# Nanobody Interface Chemistry Against a Bacterial GIY-YIG Nuclease Family Protein

Target, a bacterial GIY-YIG nuclease family protein: MYYVYILQRKRNSHFYIGYTNNLKKRVKQHQRKDQSRLIYYEAYLSEKIARIRERRLKHYGSAWRALRKRIGA

Starting nanobody, numbered sequentially rather than by an antibody scheme: QVQLVESGGGVVQPGRSLRLSCAASGSVSSIGVMGWYRQAPGKQRELVASITVDIDLTNYADSVKGRFTISRDNSKNTMYLQMNSLKPEDTAVYYCYANVRSTPNVVSLRQNAYWGQGTQVTVSS

All structures and binding effects here are model predictions, so experiments might show something different.

## The CDR2 and CDR3 contacts

Q: Is the D54E+N105G+R110L+Q111A design predicted to bind the target more tightly than the starting nanobody?

A: Yes, predicted binding is tighter. In CDR3, Arg110 lies against target Ile39 and hydrogen-bonds to the target Gly72 backbone, but its positive charge sits near target Arg37. Leu110 touches target Ile39 and Ala73, plausibly relieving that repulsion. In CDR2, Glu54 keeps aspartate's hydrogen bond to target Tyr41 and adds packing against it.

Gly105 retains only the backbone pairing from asparagine's contacts with target Ala43, and Ala111 gives up glutamine's hold on target Arg70 and Ile71. No single replacement can take the credit. All four carry forward into the reference, the best design so far, on which each new design is built.

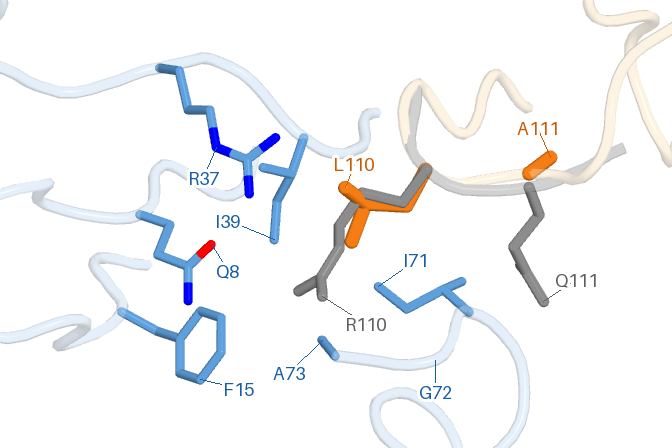
R110L+Q111A near target Arg37, Ile39, Ile71 and Ala73, with old side chains gray, new ones orange and target residues blue. Each close-up shows one of several predicted models, with close polar atoms joined by dashes; the text counts only contacts that most of the models share.

Q: Is D56E+L57E+G105I+V107W worth pursuing for binding?

A: No, it is predicted to bind far worse, and its placement is uncertain. In the reference, Asp56 and Leu57 meet the target helix at Lys24, Val27 and Lys28, while Gly105 and Val107 pair with a target strand at Ala43 and Tyr41. Bulkier side chains might disturb that pairing.

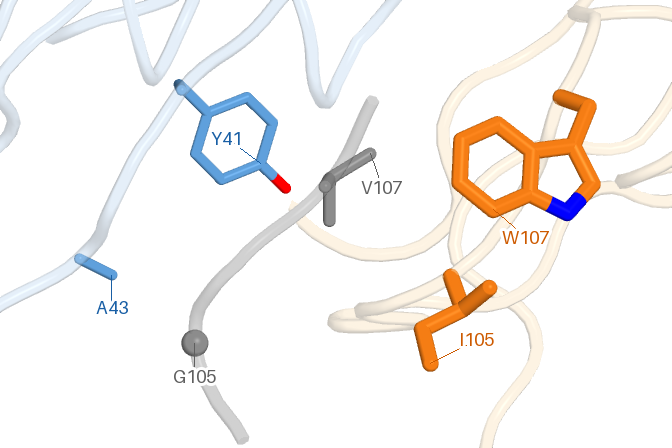
V107W+G105I laid onto the reference pose beside target Tyr41 and Ala43.

Q: Is G105K+V107T+L109F+L110D predicted to bind the target more strongly?

A: No, it appears to bind much more weakly, with no reliable bound arrangement. These binder positions normally follow the target strand from Leu38 to Ala43. Putting polar threonine and charged aspartate where Val107 and Leu110 provide nonpolar contact may contribute.

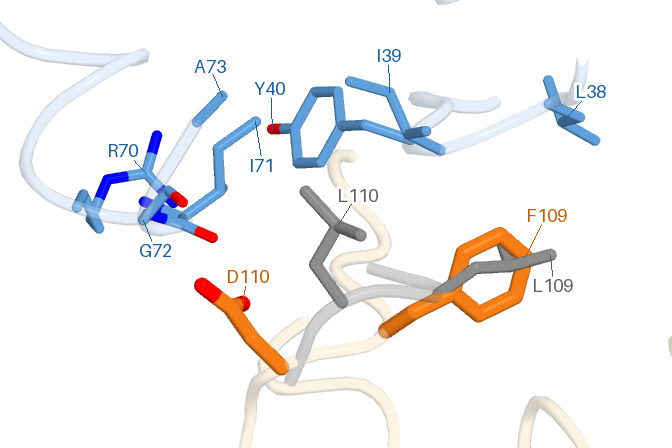
L110D+L109F overlaid on the reference pose near target Leu38, Ile39 and Ala73.

## The Tyr41 surface and nearby loop positions

Q: Does T52I+V53I+S102L bind more tightly than the reference in the model?

A: Yes, modelled binding is tighter, and this design becomes the reference. Ile52 rests against target Tyr41 as threonine does, but its greasier side chain may suit the ring better. Binder position 53 has no lasting target contact before or after. Leu102 reaches target Arg70, where serine makes no steady contact, and the binder's unchanged Ser108 now meets target Ile71. The contributions cannot be separated.

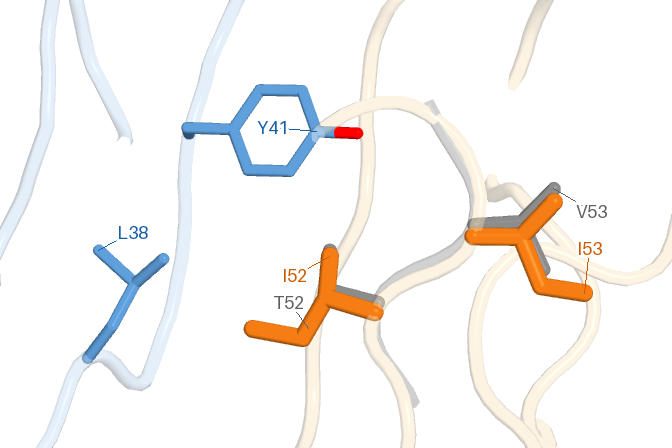
T52I+V53I with target Leu38 and Tyr41.

Q: Is E54W+S108V+L110Q worth pursuing?

A: No, computed binding is far worse, and the model cannot place the binder with confidence. Reference Glu54 now hydrogen-bonds to both Tyr3 and Tyr41 of the target, a role tryptophan is unlikely to fill. The other replacements alter binder Ser108, beside target Ile71, and make the nonpolar contact at binder position 110 polar.

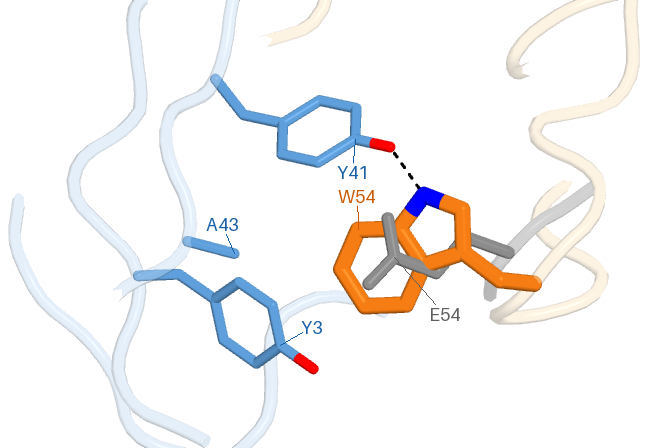
E54W with target Tyr3, Tyr41 and Ala43.

Q: Is A113I predicted to bind the target more strongly?

A: Yes, it appears to bind more strongly, and Ile113 joins the reference. Neither alanine nor isoleucine at this CDR3 position touches the target consistently, so the contacts do not explain the gain. An effect on the loop's shape is one possibility.

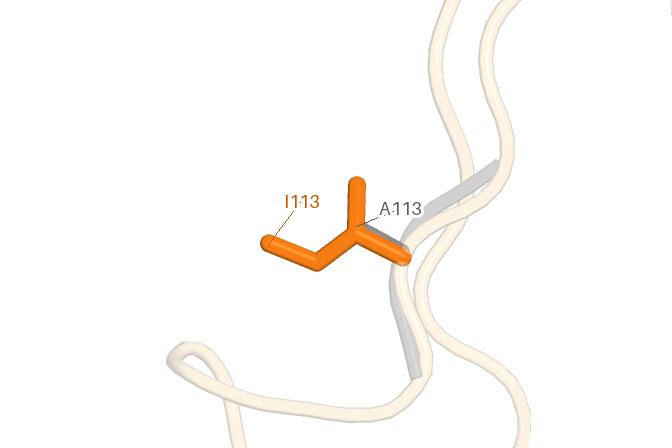
A113I, with no target residue close enough to be drawn.

## CDR3 along the target strand and C-terminus

Q: Is L110Y expected to bind more tightly than the reference?

A: No, expected binding is far weaker. Tyr110 keeps leucine's contacts with target Ile39 and Ala73, leans on target Arg37, and hydrogen-bonds to target Gln8 and Arg37. Extra contacts need not help: the ring may fit poorly, or the new bonds may not repay the cost of taking polar groups out of water.

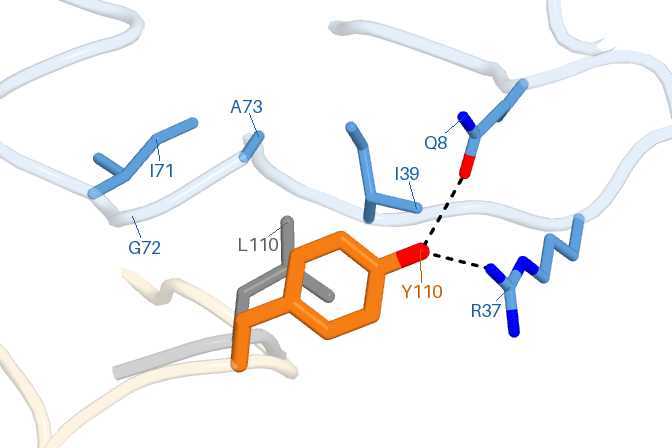
L110Y among target Gln8, Arg37, Ile39 and Ala73.

Q: Is L57T+L102D+G105M+L109M worth pursuing for binding?

A: No, it is predicted to bind far worse, and no dependable pose emerges. Reference Leu57 covers target Val27 and Lys28, and Leu109 covers target Leu38 and Ile39, whereas Leu102 now only grazes target Tyr40 and Ile71. Disturbing the two well-seated leucines could be costly, as could enlarging binder Gly105.

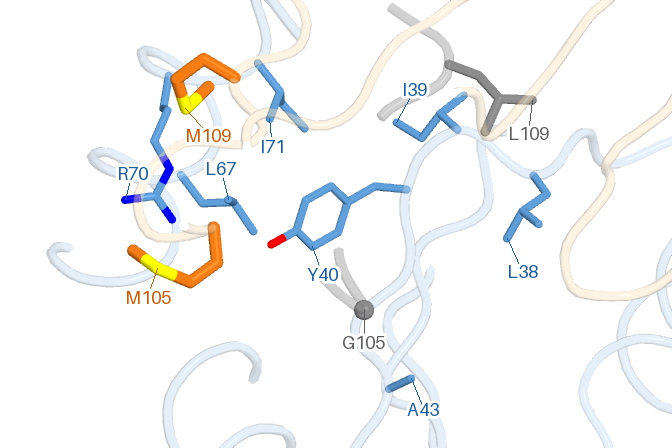
L109M+G105M laid onto the reference pose near target Leu38, Ile39 and Ala43.

Q: Is D56Q+G105L+S108L+L110W predicted to bind more strongly?

A: No, it appears to bind much more weakly. Gln56 preserves the backbone hydrogen bond to target Lys24. Leu105 adds packing against target Ala43, and Leu108 against target Tyr40. Trp110 keeps leucine's partners and bonds to the target Ile71 backbone. These contacts do not account for the loss, although the aromatic ring at 110 recalls L110Y.

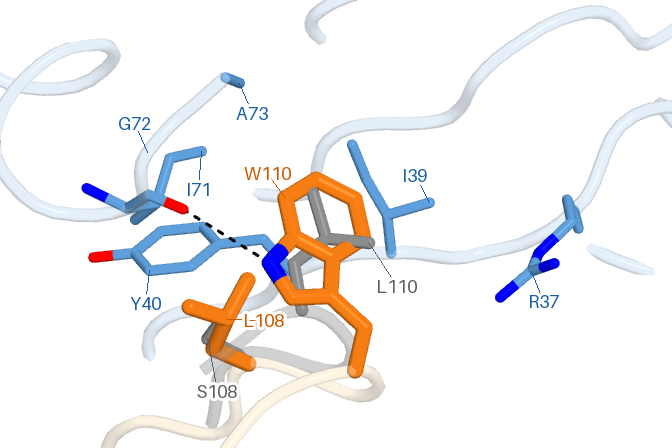
L110W+S108L with target Ile39, Tyr40, Ile71 and Ala73.

Q: Does L102Y+G105D+S108N+A111F merit pursuing?

A: No, modelled binding is far worse, leaving the new contacts uncertain. Reference Leu102 and Ala111 only brush target Ile71, while Ser108 sits against it. Light contact may not mean room for an aromatic ring, and Asp105 also brings charge to the backbone pairing with target Ala43.

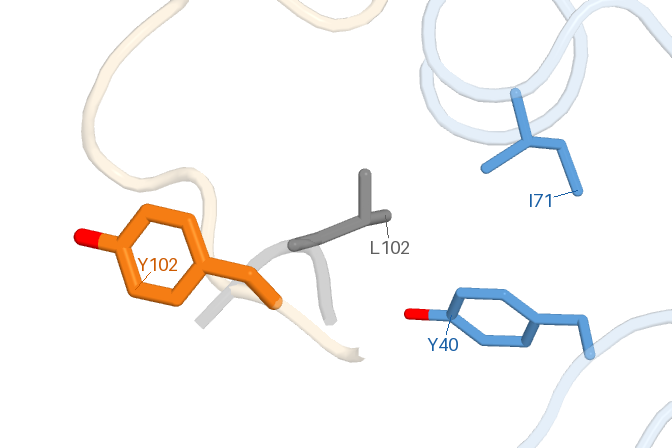
L102Y overlaid on the reference pose beside target Tyr40 and Ile71.

Q: Is G105A+V106N+A111G computed to bind more tightly than the reference?

A: No, computed binding is far weaker, without a trustworthy pose. Reference Val106 lies against target Tyr40 and Glu42, between two binder residues that pair with the target backbone. Valine favors an extended strand more than asparagine does, so the pairing may suffer, though the other two replacements could also matter.

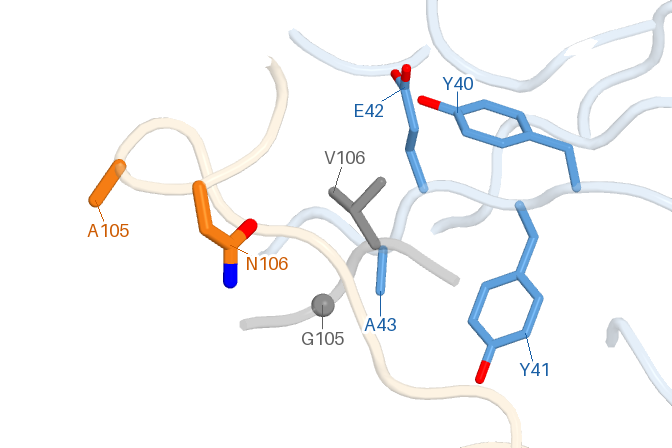
V106N+G105A laid onto the reference pose along target Tyr40, Tyr41, Glu42 and Ala43.

## The helix and tyrosines facing CDR2

Q: Is I55F+L102G+S108R+L109M worth pursuing for binding?

A: No, predicted binding is far worse, and the binder's position is unresolved. Reference Ile55 nestles against target Leu23 and Lys24, where phenylalanine may be too bulky. Arg108 would also bring a long, charged side chain toward nonpolar target Ile71. With two binder leucines replaced as well, the cause stays open.

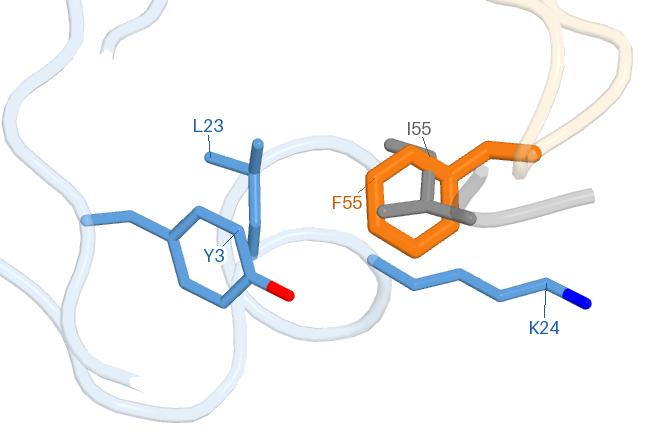
I55F with target Tyr3, Leu23 and Lys24.

Q: Is E54L predicted to bind the target more strongly?

A: No, it appears to bind much more weakly. Leu54 still touches target Tyr41 but loses glutamate's hydrogen bonds to target Tyr3 and Tyr41. Because this replacement comes alone, it suggests that packing is insufficient here and that the tyrosine hydroxyls need a polar partner.

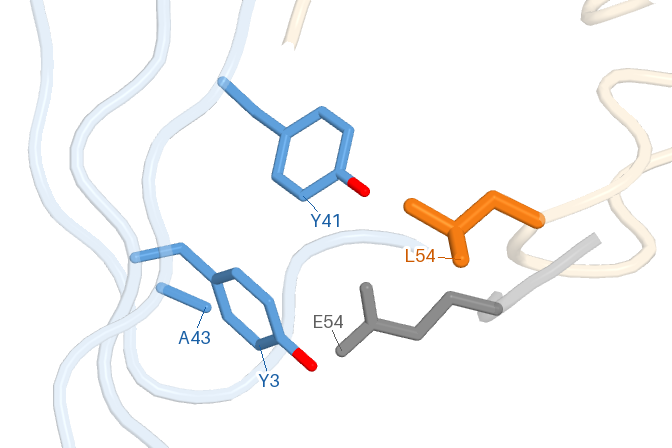
E54L beside target Tyr3, Tyr41 and Ala43.

## Around target Ile39

Q: Does G32I+V100L+L110R+A111G bind more tightly than the reference in the model?

A: No, modelled binding is far weaker. Arg110 keeps contact with target Ile39 and bonds to target Gln8, but loses target Ala73 and restores the possibly repulsive charge near target Arg37. Binder positions 32 and 100 still lack steady contact, and Gly111 loses alanine's slight touch on target Ile71. Elsewhere, binder Glu54 loses its bond to target Tyr3, and binder Val106 its contact with target Glu42.

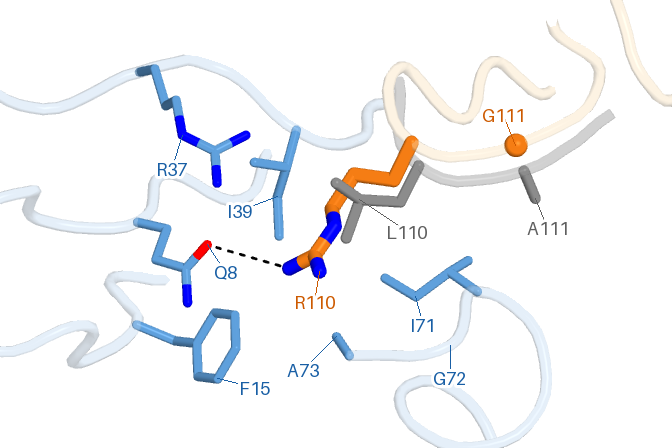
L110R+A111G near target Gln8, Arg37, Ile39 and Ile71.

Q: Is L110F worth pursuing?

A: No, it is predicted to bind far worse. Phe110 meets target Ile39 and Ala73 just as leucine does, so the contacts offer no explanation. Taken with L110Y, the result suggests that the site prefers leucine's smaller, branched shape to a flat ring, with or without a hydroxyl.

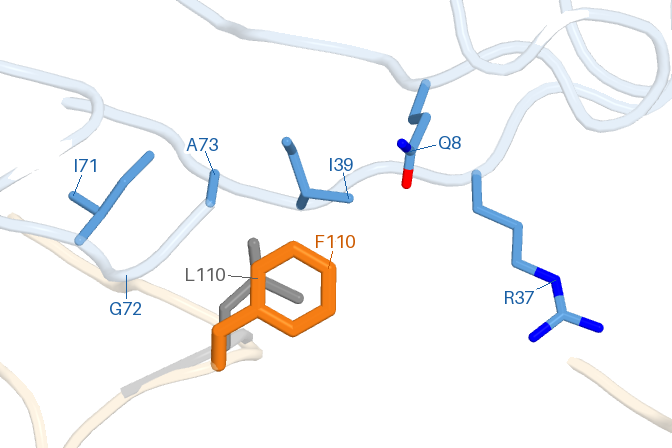
L110F with target Arg37, Ile39 and Ala73.

Q: Is L109W predicted to bind more strongly?

A: No, it appears to bind much more weakly. Trp109 retains leucine's packing against target Leu38 and Ile39 and the backbone bond to the latter, and extends to target Tyr40 and Tyr41. However, binder Asn59 loses its hydrogen bond to target Gln31, so the large ring may shift the neighboring CDR2.

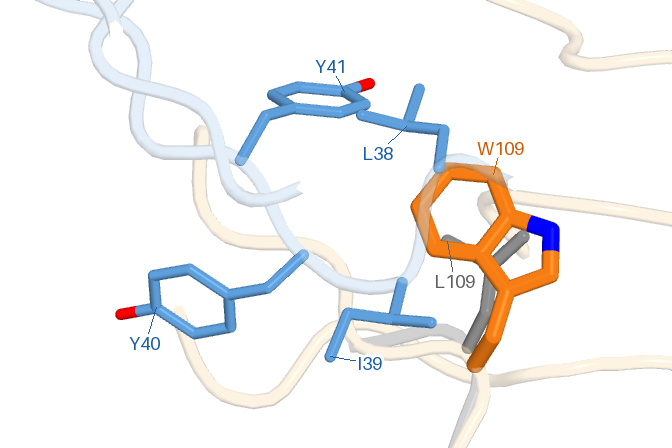
L109W along target Leu38, Ile39, Tyr40 and Tyr41.

## Nonpolar contacts on the helix and strand

Q: Is I55D expected to bind more tightly than the reference?

A: No, expected binding is far weaker, and no convincing complex forms in the model. Aspartate might seem a good partner for target Lys24, but Ile55 supplies nonpolar contact with that residue and target Leu23. This lone replacement suggests that a nearby opposite charge cannot make up for lost hydrophobic packing.

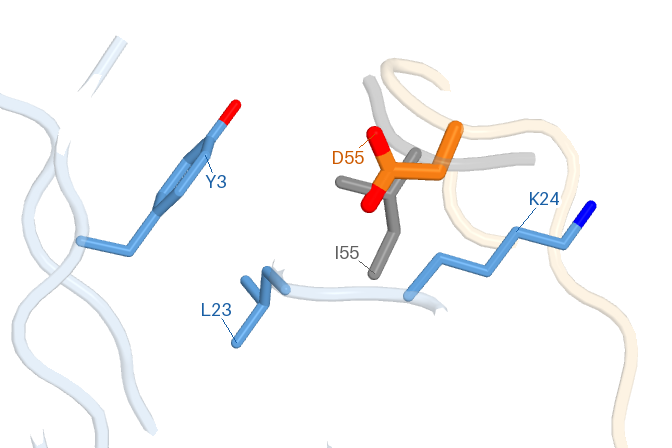
I55D overlaid on the reference pose near target Tyr3, Leu23 and Lys24.

Q: Is I52R+V107I+S108G+L109F worth pursuing for binding?

A: No, computed binding is far worse, and the bound geometry is uncertain. Reference Ile52, Val107 and Leu109 together cover target Leu38, Ile39 and Tyr41. Arginine would bring charge into that patch, and the other enlarged side chains might crowd it. Gly108 removes the side chain beside target Ile71 and may loosen the loop.

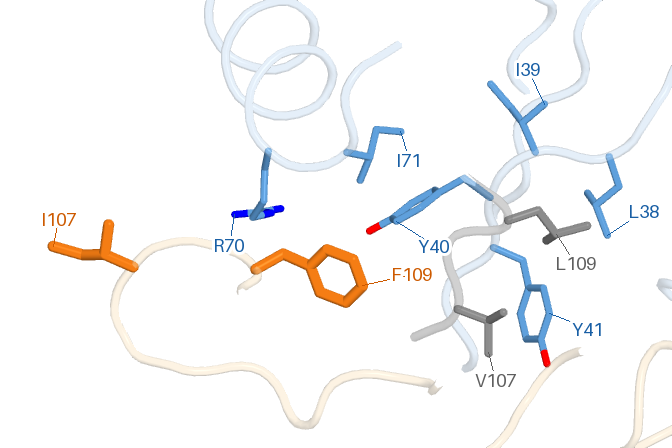
L109F+V107I laid onto the reference pose near target Leu38, Ile39 and Tyr41.

## The whole interface

The best design combines T52I+V53I+D54E+S102L+N105G+R110L+Q111A+A113I. It is predicted to bind far better than the starting nanobody, with a confidently modelled interface.

Final sequence: QVQLVESGGGVVQPGRSLRLSCAASGSVSSIGVMGWYRQAPGKQRELVASIIIEIDLTNYADSVKGRFTISRDNSKNTMYLQMNSLKPEDTAVYYCYANVRLTPGVVSLLANIYWGQGTQVTVSS

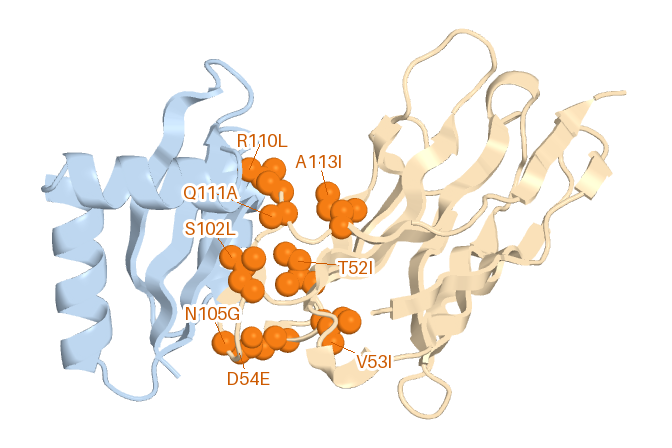
The whole final complex, with the target pale blue, the binder pale orange and side chains that differ from the start as orange spheres.

## What this target wants from a binder

The predictions favor a CDR3 that pairs with the target strand, joining the backbones of binder Gly105, Val107 and Leu109 to target Ala43, Tyr41 and Ile39. Moderate aliphatic side chains supply most of the packing: valine at binder positions 106 and 107, and leucine at 109 and 110. Small residues at 105 and 108 also appear favored, though they are only tested alongside other replacements. Isoleucine at 113 helps without steady target contact.

In CDR2, the predictions favor nonpolar Ile52 against target Leu38 and Tyr41, Ile55 and Leu57 against the target helix, and Glu54 as a hydrogen-bond partner for target Tyr3 and Tyr41. Single replacements support Glu54 and Ile55 most directly. Binder Asp56 and Asn59 add hydrogen bonds to target Lys24 and Gln31.

The predictions disfavor aromatic rings at binder positions 109 and 110, aspartate at 55, a purely nonpolar side chain at 54, and probably positive charge near target Arg37. On this surface, a side chain of suitable shape and polarity appears to matter more than additional contacts.